# Designing an antibody Fv against phosphoheptose isomerase

How can a binder cover greasy side chains without stranding the charges beside them? This site on phosphoheptose isomerase from a Marinimicrobia bacterium poses that problem: its helices mix leucine and isoleucine with acidic residues, next to polar loops. All structures and binding outcomes here are computed rather than measured.

Target: MSDKLDPKQIIISNNEVTNAMLTTCIDDILIASEILIDAINNGNKVLWCGNGGSAADSQHMSTELMGGLRNHDRPPIPSIALTTDSSFLTAWSNDTDFNTLFSRQIEAIGNSGDVLIAISTSGNSENIVEAVNMAKKMNIKIIILTGKNGGKLNGRGDIVINIPSNDTQRIQEGHLLTEHILCEMLESSL

Starting Fv: VH: QVQLLQSGAELVRPGASVTLSCKASGYNFTIAAIHWVKQTPVRGLDWIGAFYPIFDEIASNQKVKGRAILTADKSSSTAYMELRSLTSEDSAVYYCTRRSSVPGKPVWGTGTTVTVSS VL: DVLMTQTPLSLPVSLGGQASISCRSSQSLVGANGISYLEWYLQKPGQSPKLLIYKGSNRASGVPDRFSGSGSGTDFTLKISRVETEDLGVYYCFQRLHEPRTFGGGTKLEIK

Predicted starting complex, target first:
Amino acid sequence: MSDKLDPKQIIISNNEVTNAMLTTCIDDILIASEILIDAINNGNKVLWCGNGGSAADSQHMSTELMGGLRNHDRPPIPSIALTTDSSFLTAWSNDTDFNTLFSRQIEAIGNSGDVLIAISTSGNSENIVEAVNMAKKMNIKIIILTGKNGGKLNGRGDIVINIPSNDTQRIQEGHLLTEHILCEMLESSL
Amino acid sequence: QVQLLQSGAELVRPGASVTLSCKASGYNFTIAAIHWVKQTPVRGLDWIGAFYPIFDEIASNQKVKGRAILTADKSSSTAYMELRSLTSEDSAVYYCTRRSSVPGKPVWGTGTTVTVSS
Amino acid sequence: DVLMTQTPLSLPVSLGGQASISCRSSQSLVGANGISYLEWYLQKPGQSPKLLIYKGSNRASGVPDRFSGSGSGTDFTLKISRVETEDLGVYYCFQRLHEPRTFGGGTKLEIK
């Protein structure tokens, strides 16, 4: 029997992960939603960081908060993706250090009581670890989206939502689902 | 401060019903789930179920399905558990509990003692 | 339902000694990500249960480092080094991977 690519098996794997999230993630998602709602009600903002597909998630979710998810007539929810300023990202990486490019932005624009949503499928992305460290130093609330065994981020932050998979793409699908749930719950709380 | 204040002790007869309350304060009641746990000297701790106010949904242990009715009143931030068709096996301390944003530190209610006696 | 079997049911120990409590589950408590969805609680006399360990080995806030959790799959252990009088009570393991969520039967820690 060949282990060839099978789209049906990929869909089935996604179903298995999302079913497991019903027991492994739901309580953590509700806690994360509570953190976000409290922060916005106190006049704070949301910061997002991640690499690759998780950088795309960051700006996608920031748009949902700033512009609207299901309701575009509500007031904007203050949100910034730290993944979009290509001039800063390229200059800092070229001149200084890729590992600190999110932490540097957090240091500059973060405020106590803000919320960082830090996204790392492995939990080992060093620039995400550095972002979490800076956010903690600044009394920023920290929601971590991980997968696999959680890596270096296991047990860190105010809450860790660990997608129950070792497959990066399945984890990213679980992250997007989680992110939409958090944004929808935050929007609905207005 | 997050608090869960539970109703007082109940003395009830076999076959009757009892309703236990769990009043929440210090957080957004609608968001967090409330879990119910039974404790007896013989069996120890036993998870009964959870009510999710935001979804109006119940997850429950099959052993008590149909006998334990979990509800909530969002306007008073109070969760309820009604136990029906009581037997001596239902004599226990019942706790409500929720997870907390402090990692790994759930909040527990004070417990309600139910005594089923003829 | 996932059966959680704790041993021993009663554990006498000397002050300053070491205690070891076993929890065995009828199904794996490890998710596809390798995370153990296993918790340990202590209930002191007259008190509500308090969380000691979550995700198999992570100590809850304020729990001393003399408490450690280990294990994988279906076999888990709570160890207490240098037992103190404040450690007395009943210890429960708890799984949250499978519905319904289930507790172990408890282990009473007591002084010899």

Residues are numbered sequentially along each chain, and "heavy" and "light" mark the binder's. Each variant is compared with the template, the best design so far.

## Variant 1

Which binds more tightly, the template or a variant with heavy Tyr52 to His in CDR-H2?

Result: The template, by a large predicted margin. Tyr52 rests against target Leu30, which the smaller, more polar histidine may cover poorly. The variant has no reliable pose to confirm this.

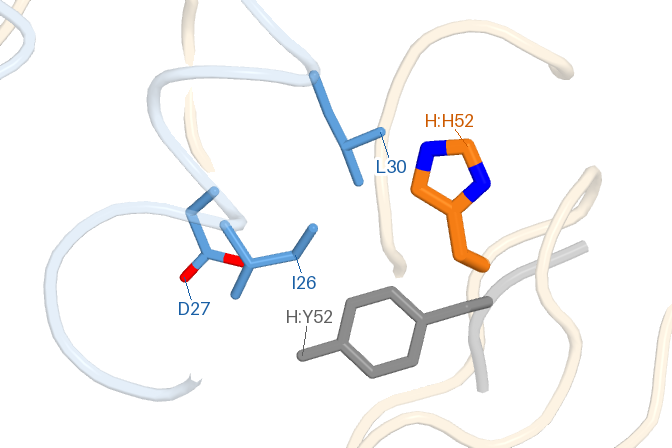
Heavy Tyr52 to His, overlaid on the template's pose near target Ile26, Asp27 and Leu30, with the old side chain gray, the new orange and target residues blue. These views use one predicted model apiece and draw its polar contacts as dashes; the description keeps to bonds found in a majority of the models.

## Variant 2

Does heavy Ser100 to Asn in CDR-H3 weaken binding?

Result: No, predicted binding is about equal, and the template stays. Both small polar side chains only graze target Ile31.

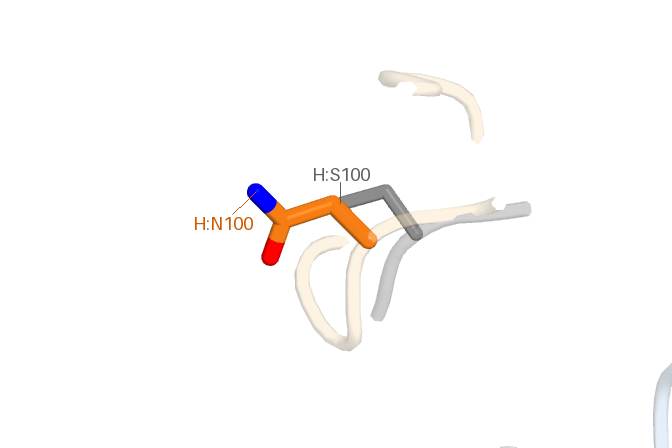
Heavy Ser100 to Asn, with no target residue close enough to draw.

## Variant 3

How do heavy Tyr27 to Leu, Arg98 to Ser and Arg99 to Phe affect the binder?

Result: It probably underperforms the template. Ser98 gives up a salt bridge to target Glu34, while Phe99 keeps arginine's packing on target Asp27 and Ile31. Position 27 stays peripheral. The lost charge pair may contribute, but no mutation is isolated.

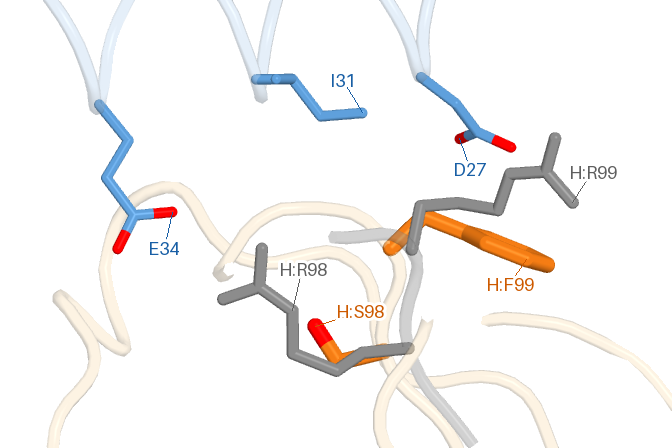
Heavy Arg98 to Ser and Arg99 to Phe near target Asp27, Ile31 and Glu34.

## Variant 4

Which binds more tightly, the template or a variant with heavy Ile31 to Met, heavy Arg98 to Tyr and light Tyr37 to His?

Result: Neither; their predictions look equivalent, so the template stays. Heavy Met31 keeps target Ile37 and Met185 but leaves Glu34, and light His37 still meets target Thr24. The salt bridge to target Glu34 disappears, perhaps offset by a new backbone hydrogen bond between heavy Ser101 and that glutamate.

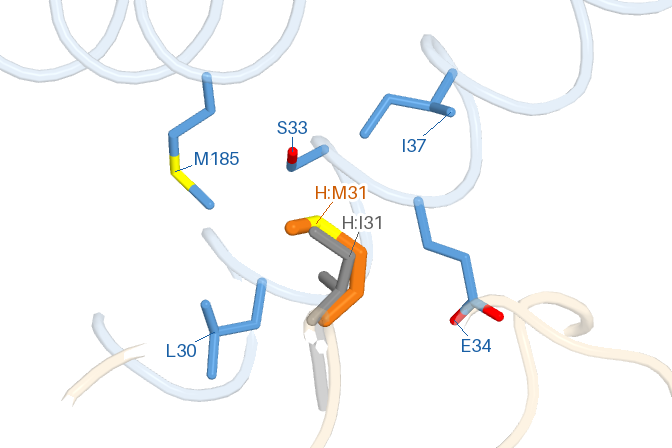
Heavy Ile31 to Met near target Leu30, Glu34, Ile37 and Met185.

## Variant 5

Do light Tyr37 to Lys and Arg96 to Tyr weaken binding?

Result: Yes, predicted binding is far weaker, with no dependable pose. In the template, Tyr37 lies against target Thr24, and Arg96 skirts target Asp27 and Asp28. Either losing the ring or removing a positive charge beside those acids could be responsible.

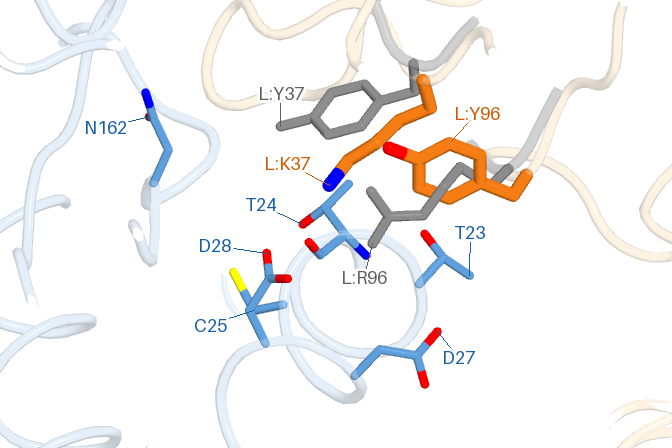
Light Tyr37 to Lys and Arg96 to Tyr, overlaid on the template's pose near target Thr24, Asp27 and Asp28.

## Variant 6

What is the effect of heavy Tyr27 to Arg with light Asn33 to Met and Tyr37 to Asn?

Result: The variant is predicted to fall far short, and its placement is uncertain. Light Asn33 hydrogen-bonds to target Asn162 and the backbones of Asn149 and Ile163. Methionine cannot replace the side-chain bonds, though losing the light Tyr37 ring over target Thr24 may also matter.

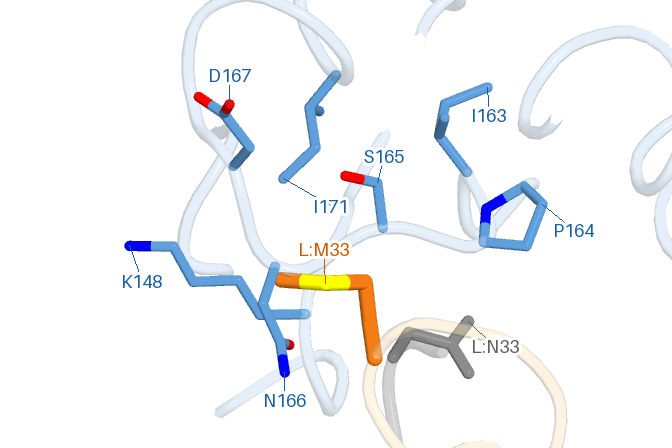
Light Asn33 to Met, overlaid on the template's pose near target Lys148, Ile163 and Pro164.

## Variant 7

Which binds more tightly, the template or a variant with heavy Ser101 to Thr in CDR-H3?

Result: The variant is predicted to, and becomes the template. Serine packs on target Ile35; threonine also reaches Glu34, plausibly because its extra methyl group improves the fit. Elsewhere, light Lys55 gains a salt bridge to target Asp28 and a hydrogen bond to the Val160 backbone, while light Asn33 loses its bond to target Asn162.

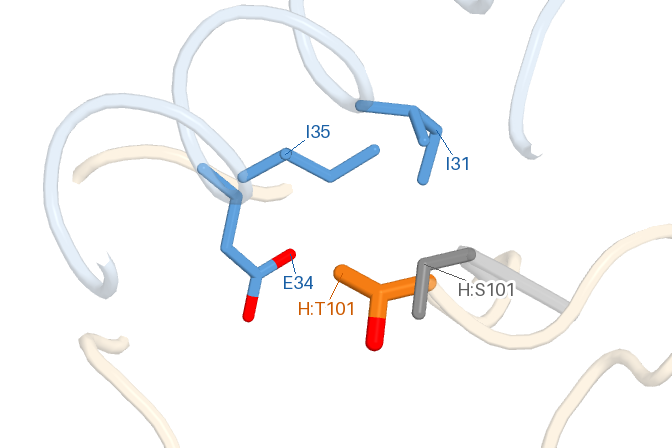
Heavy Ser101 to Thr near target Ile31, Glu34 and Ile35.

## Variant 8

Do heavy His35 to Tyr and light Glu99 to Ser weaken binding?

Result: No, predicted binding holds level, and the template stays. Neither position touches the target consistently, before or after. Heavy Val102 takes over from Thr101 against target Ile35.

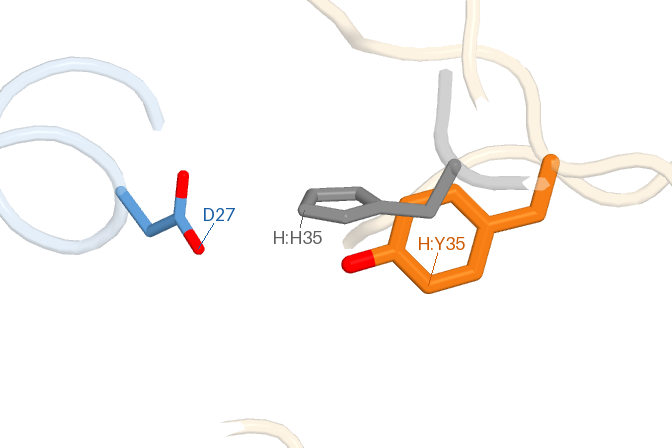
Heavy His35 to Tyr near target Asp27.

## Variant 9

How do heavy Ala33 to Pro, Arg99 to Gln and Val102 to Glu affect the binder?

Result: It probably outperforms the template, and all three mutations carry forward. Pro33 now brushes target Leu30, and position 102 remains out of steady contact. Gln99 loses arginine's salt bridge to target Asp28 and most of its contact with target Ile31. These contacts do not explain the gain.

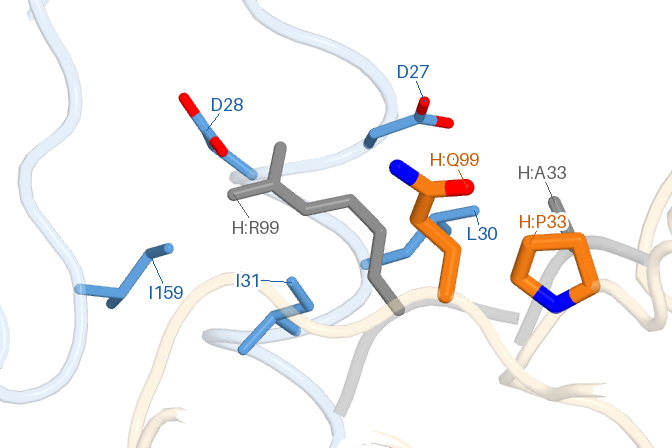
Heavy Ala33 to Pro and Arg99 to Gln near target Asp28, Leu30 and Ile31.

## Variant 10

Which binds more tightly, the template or a variant with heavy Tyr52 to Lys, heavy Pro103 to Asn and light Arg96 to Tyr?

Result: The prediction strongly favors the template, and the variant finds no convincing pose. In the template, heavy Tyr52 covers target Leu30 and hydrogen-bonds to Asp27, which also pairs with light Arg96. Heavy Pro103 only skims target Asp158. Replacing two partners of target Asp27 at once is a plausible cause.

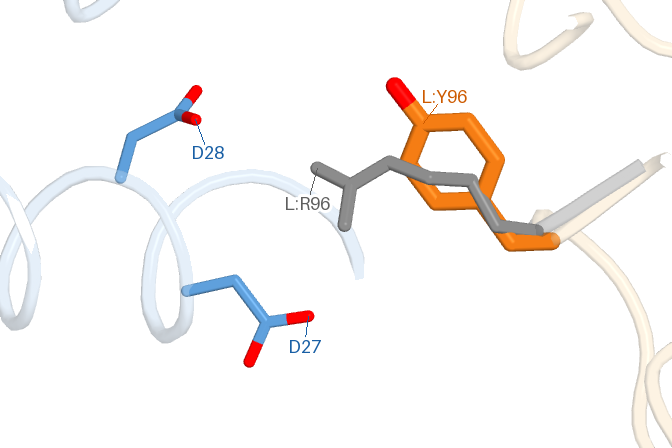
Light Arg96 to Tyr, overlaid on the template's pose near target Asp27 and Asp28.

## Variant 11

Does light Lys55 to Tyr in CDR-L2 weaken binding?

Result: Yes, predicted binding drops sharply. Lysine both pairs with target Asp28 and hydrogen-bonds to the Val160 backbone. Tyrosine keeps only a hydrogen bond to that aspartate, suggesting that a neutral ring is a poor substitute for a flexible cation here.

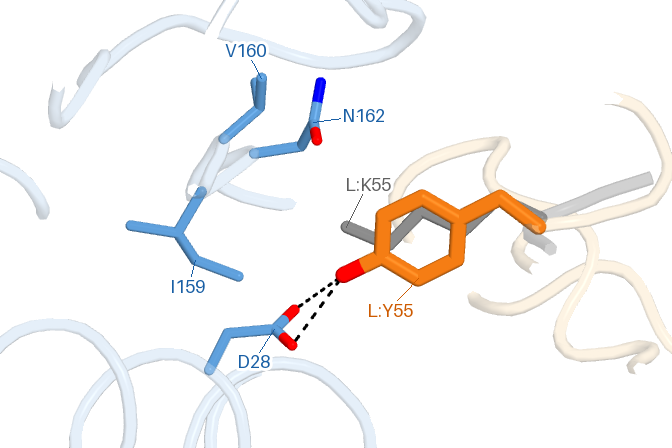
Light Lys55 to Tyr near target Asp28, Val160 and Asn162.

## Variant 12

What do heavy Phe55 to Trp and Gln99 to Glu do to the binder?

Result: It probably underperforms the template. Trp55 covers target Ile26 and Leu30 just as phenylalanine does. Glu99 packs on target Ile31 but brings negative charge close to target Asp27. Repulsion is a likely cause, although the larger ring cannot be excluded.

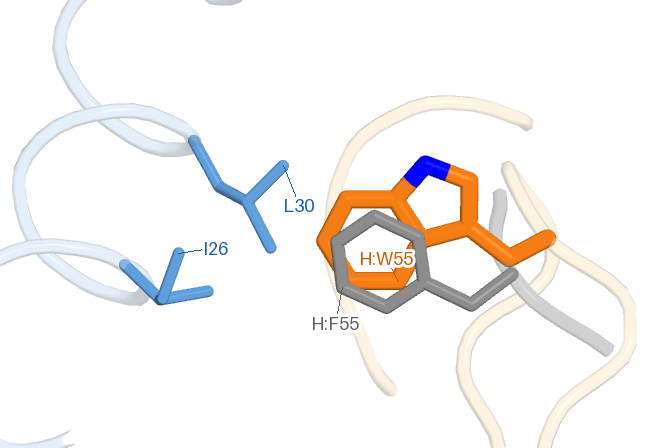
Heavy Phe55 to Trp near target Ile26 and Leu30.

## Variant 13

Which binds more tightly, the template or a variant with heavy Arg98 to Tyr and Pro103 to Phe?

Result: The template is predicted to. Tyr98 turns the salt bridge with target Glu34 into a hydrogen bond, and Phe103, like proline, scarcely reaches target Asp158. Since variant 4 tolerates Tyr98 in another setting, losing proline's constraint on the loop may share the blame.

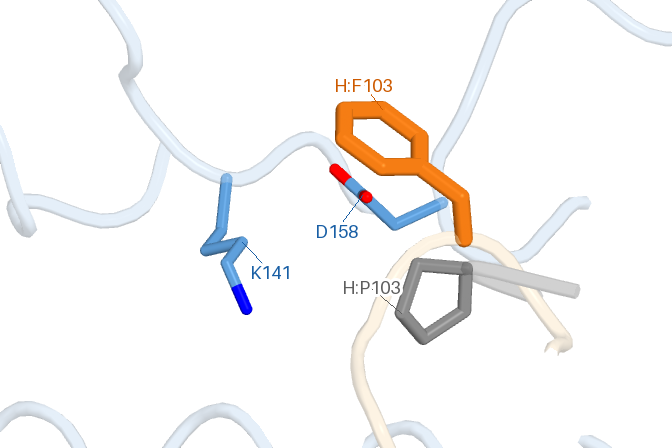
Heavy Pro103 to Phe near target Lys141 and Asp158.

## Variant 14

Do heavy Phe55 to Tyr, light Gly31 to Lys and light Tyr54 to Glu weaken binding?

Result: Yes, greatly, according to the prediction, and no pose is reliable. Heavy Tyr55 adds a hydroxyl to a ring that covers target Ile26 and Leu30. The light mutations put charges at the rim, near target Thr24 and Gly155. Any of the three could be costly.

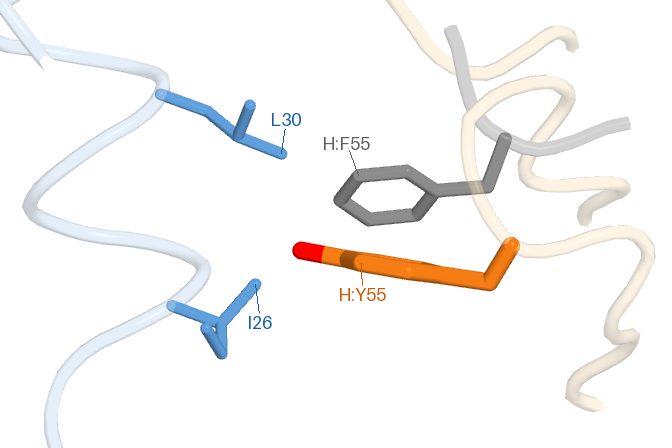
Heavy Phe55 to Tyr, overlaid on the template's pose near target Ile26 and Leu30.

## Variant 15

How do heavy Tyr52 to Phe and Glu102 to Leu affect the binder?

Result: It probably falls below the template. Phe52 still covers target Leu30 but lacks the hydroxyl that bonds to Asp27. Leu102 gains contact with target Ile35, while heavy Ile31 and Ile54 slip off target Leu30. The added packing apparently fails to repay these losses.

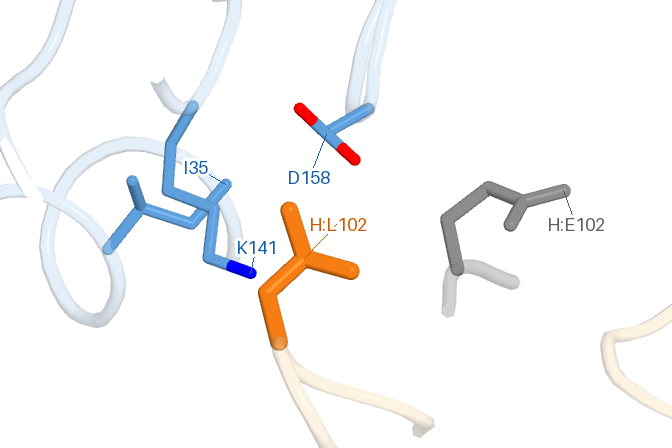
Heavy Glu102 to Leu near target Ile35, Lys141 and Asp158, with the template overlaid on the variant's pose.

## Variant 16

Which binds more tightly, the template or a variant with heavy Ala32 to Leu and light Asn33 to Asp?

Result: The variant is predicted to, and becomes the template. Heavy Ala32 only grazes target Glu34, whereas leucine packs on target Leu30, Ile31 and Glu34. Light Asp33 keeps asparagine's packing and its backbone bond with target Asn149, but loses a bond to the Asn162 backbone. Better hydrophobic filling may explain the gain, though neither mutation is tested alone.

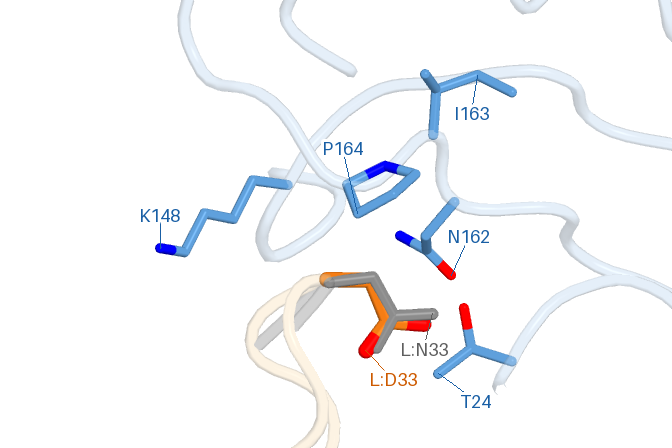
Light Asn33 to Asp near target Thr24, Lys148, Asn162 and Pro164.

## Variant 17

Do heavy Tyr52 to Trp, light Ala32 to Ser and light Ile35 to Leu weaken binding?

Result: Yes, predicted binding is weaker. Trp52 keeps the hydrogen bond to target Asp27 but no longer covers Leu30, a possible cause. Light Ser32 remains peripheral, and light Leu35 still meets target Asn149 and Asn162. Light Lys55 also loses its bond to the target Val160 backbone.

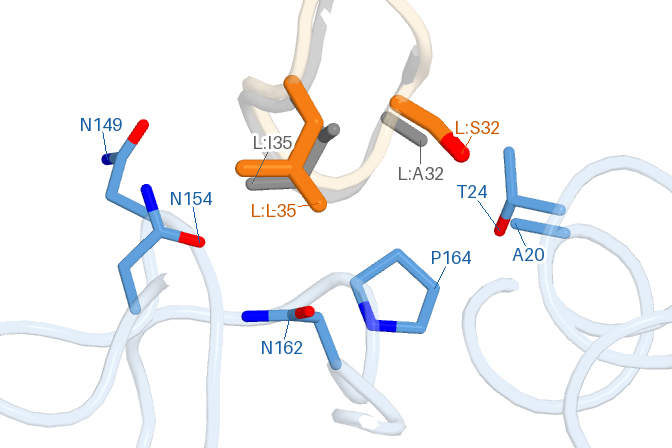
Light Ala32 to Ser and Ile35 to Leu near target Thr24, Asn149, Asn162 and Pro164.

## What this target wants

Variant 16 is the best overall, predicted to bind far better than the starting Fv through a confidently modelled interface. It carries heavy Leu32, Pro33, Gln99, Thr101 and Glu102, plus light Asp33.

Final Fv: VH: QVQLLQSGAELVRPGASVTLSCKASGYNFTILPIHWVKQTPVRGLDWIGAFYPIFDEIASNQKVKGRAILTADKSSSTAYMELRSLTSEDSAVYYCTRQSTEPGKPVWGTGTTVTVSS VL: DVLMTQTPLSLPVSLGGQASISCRSSQSLVGADGISYLEWYLQKPGQSPKLLIYKGSNRASGVPDRFSGSGSGTDFTLKISRVETEDLGVYYCFQRLHEPRTFGGGTKLEIK

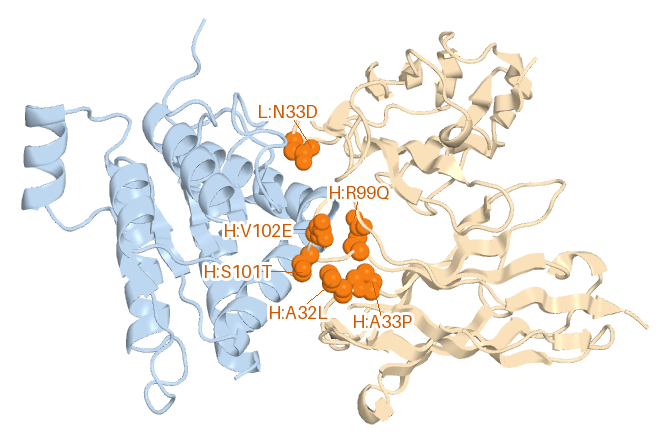
The final complex, with the target pale blue, the binder pale orange and side chains that differ from the start as orange spheres.

The predictions favor hydrophobic cover for target Ile26, Leu30 and Ile31, supplied by heavy Ile31, Leu32, Ile54 and Phe55, with the compact heavy Thr101 against target Glu34 and Ile35. Heavy position 52 appears to need tyrosine, whose ring covers target Leu30 while its hydroxyl bonds to Asp27. Every variant that replaces it fares worse.

They also favor well-placed positive charges: light Lys55 at target Asp28, light Arg96 and Arg101 at target Asp27 and, less decisively, heavy Arg98 at target Glu34. Lys55 has the clearest support, while heavy position 99 does well with neutral glutamine. Beside the target's loops, the better designs keep asparagine or aspartate at light 33, with light Ile35 against target Asn149 and Asn162 and light Tyr37 over target Thr24.

The predictions argue against replacing the light-chain cations with tyrosine, bringing an acid close to target Asp27, and giving up either half of heavy Tyr52's double role.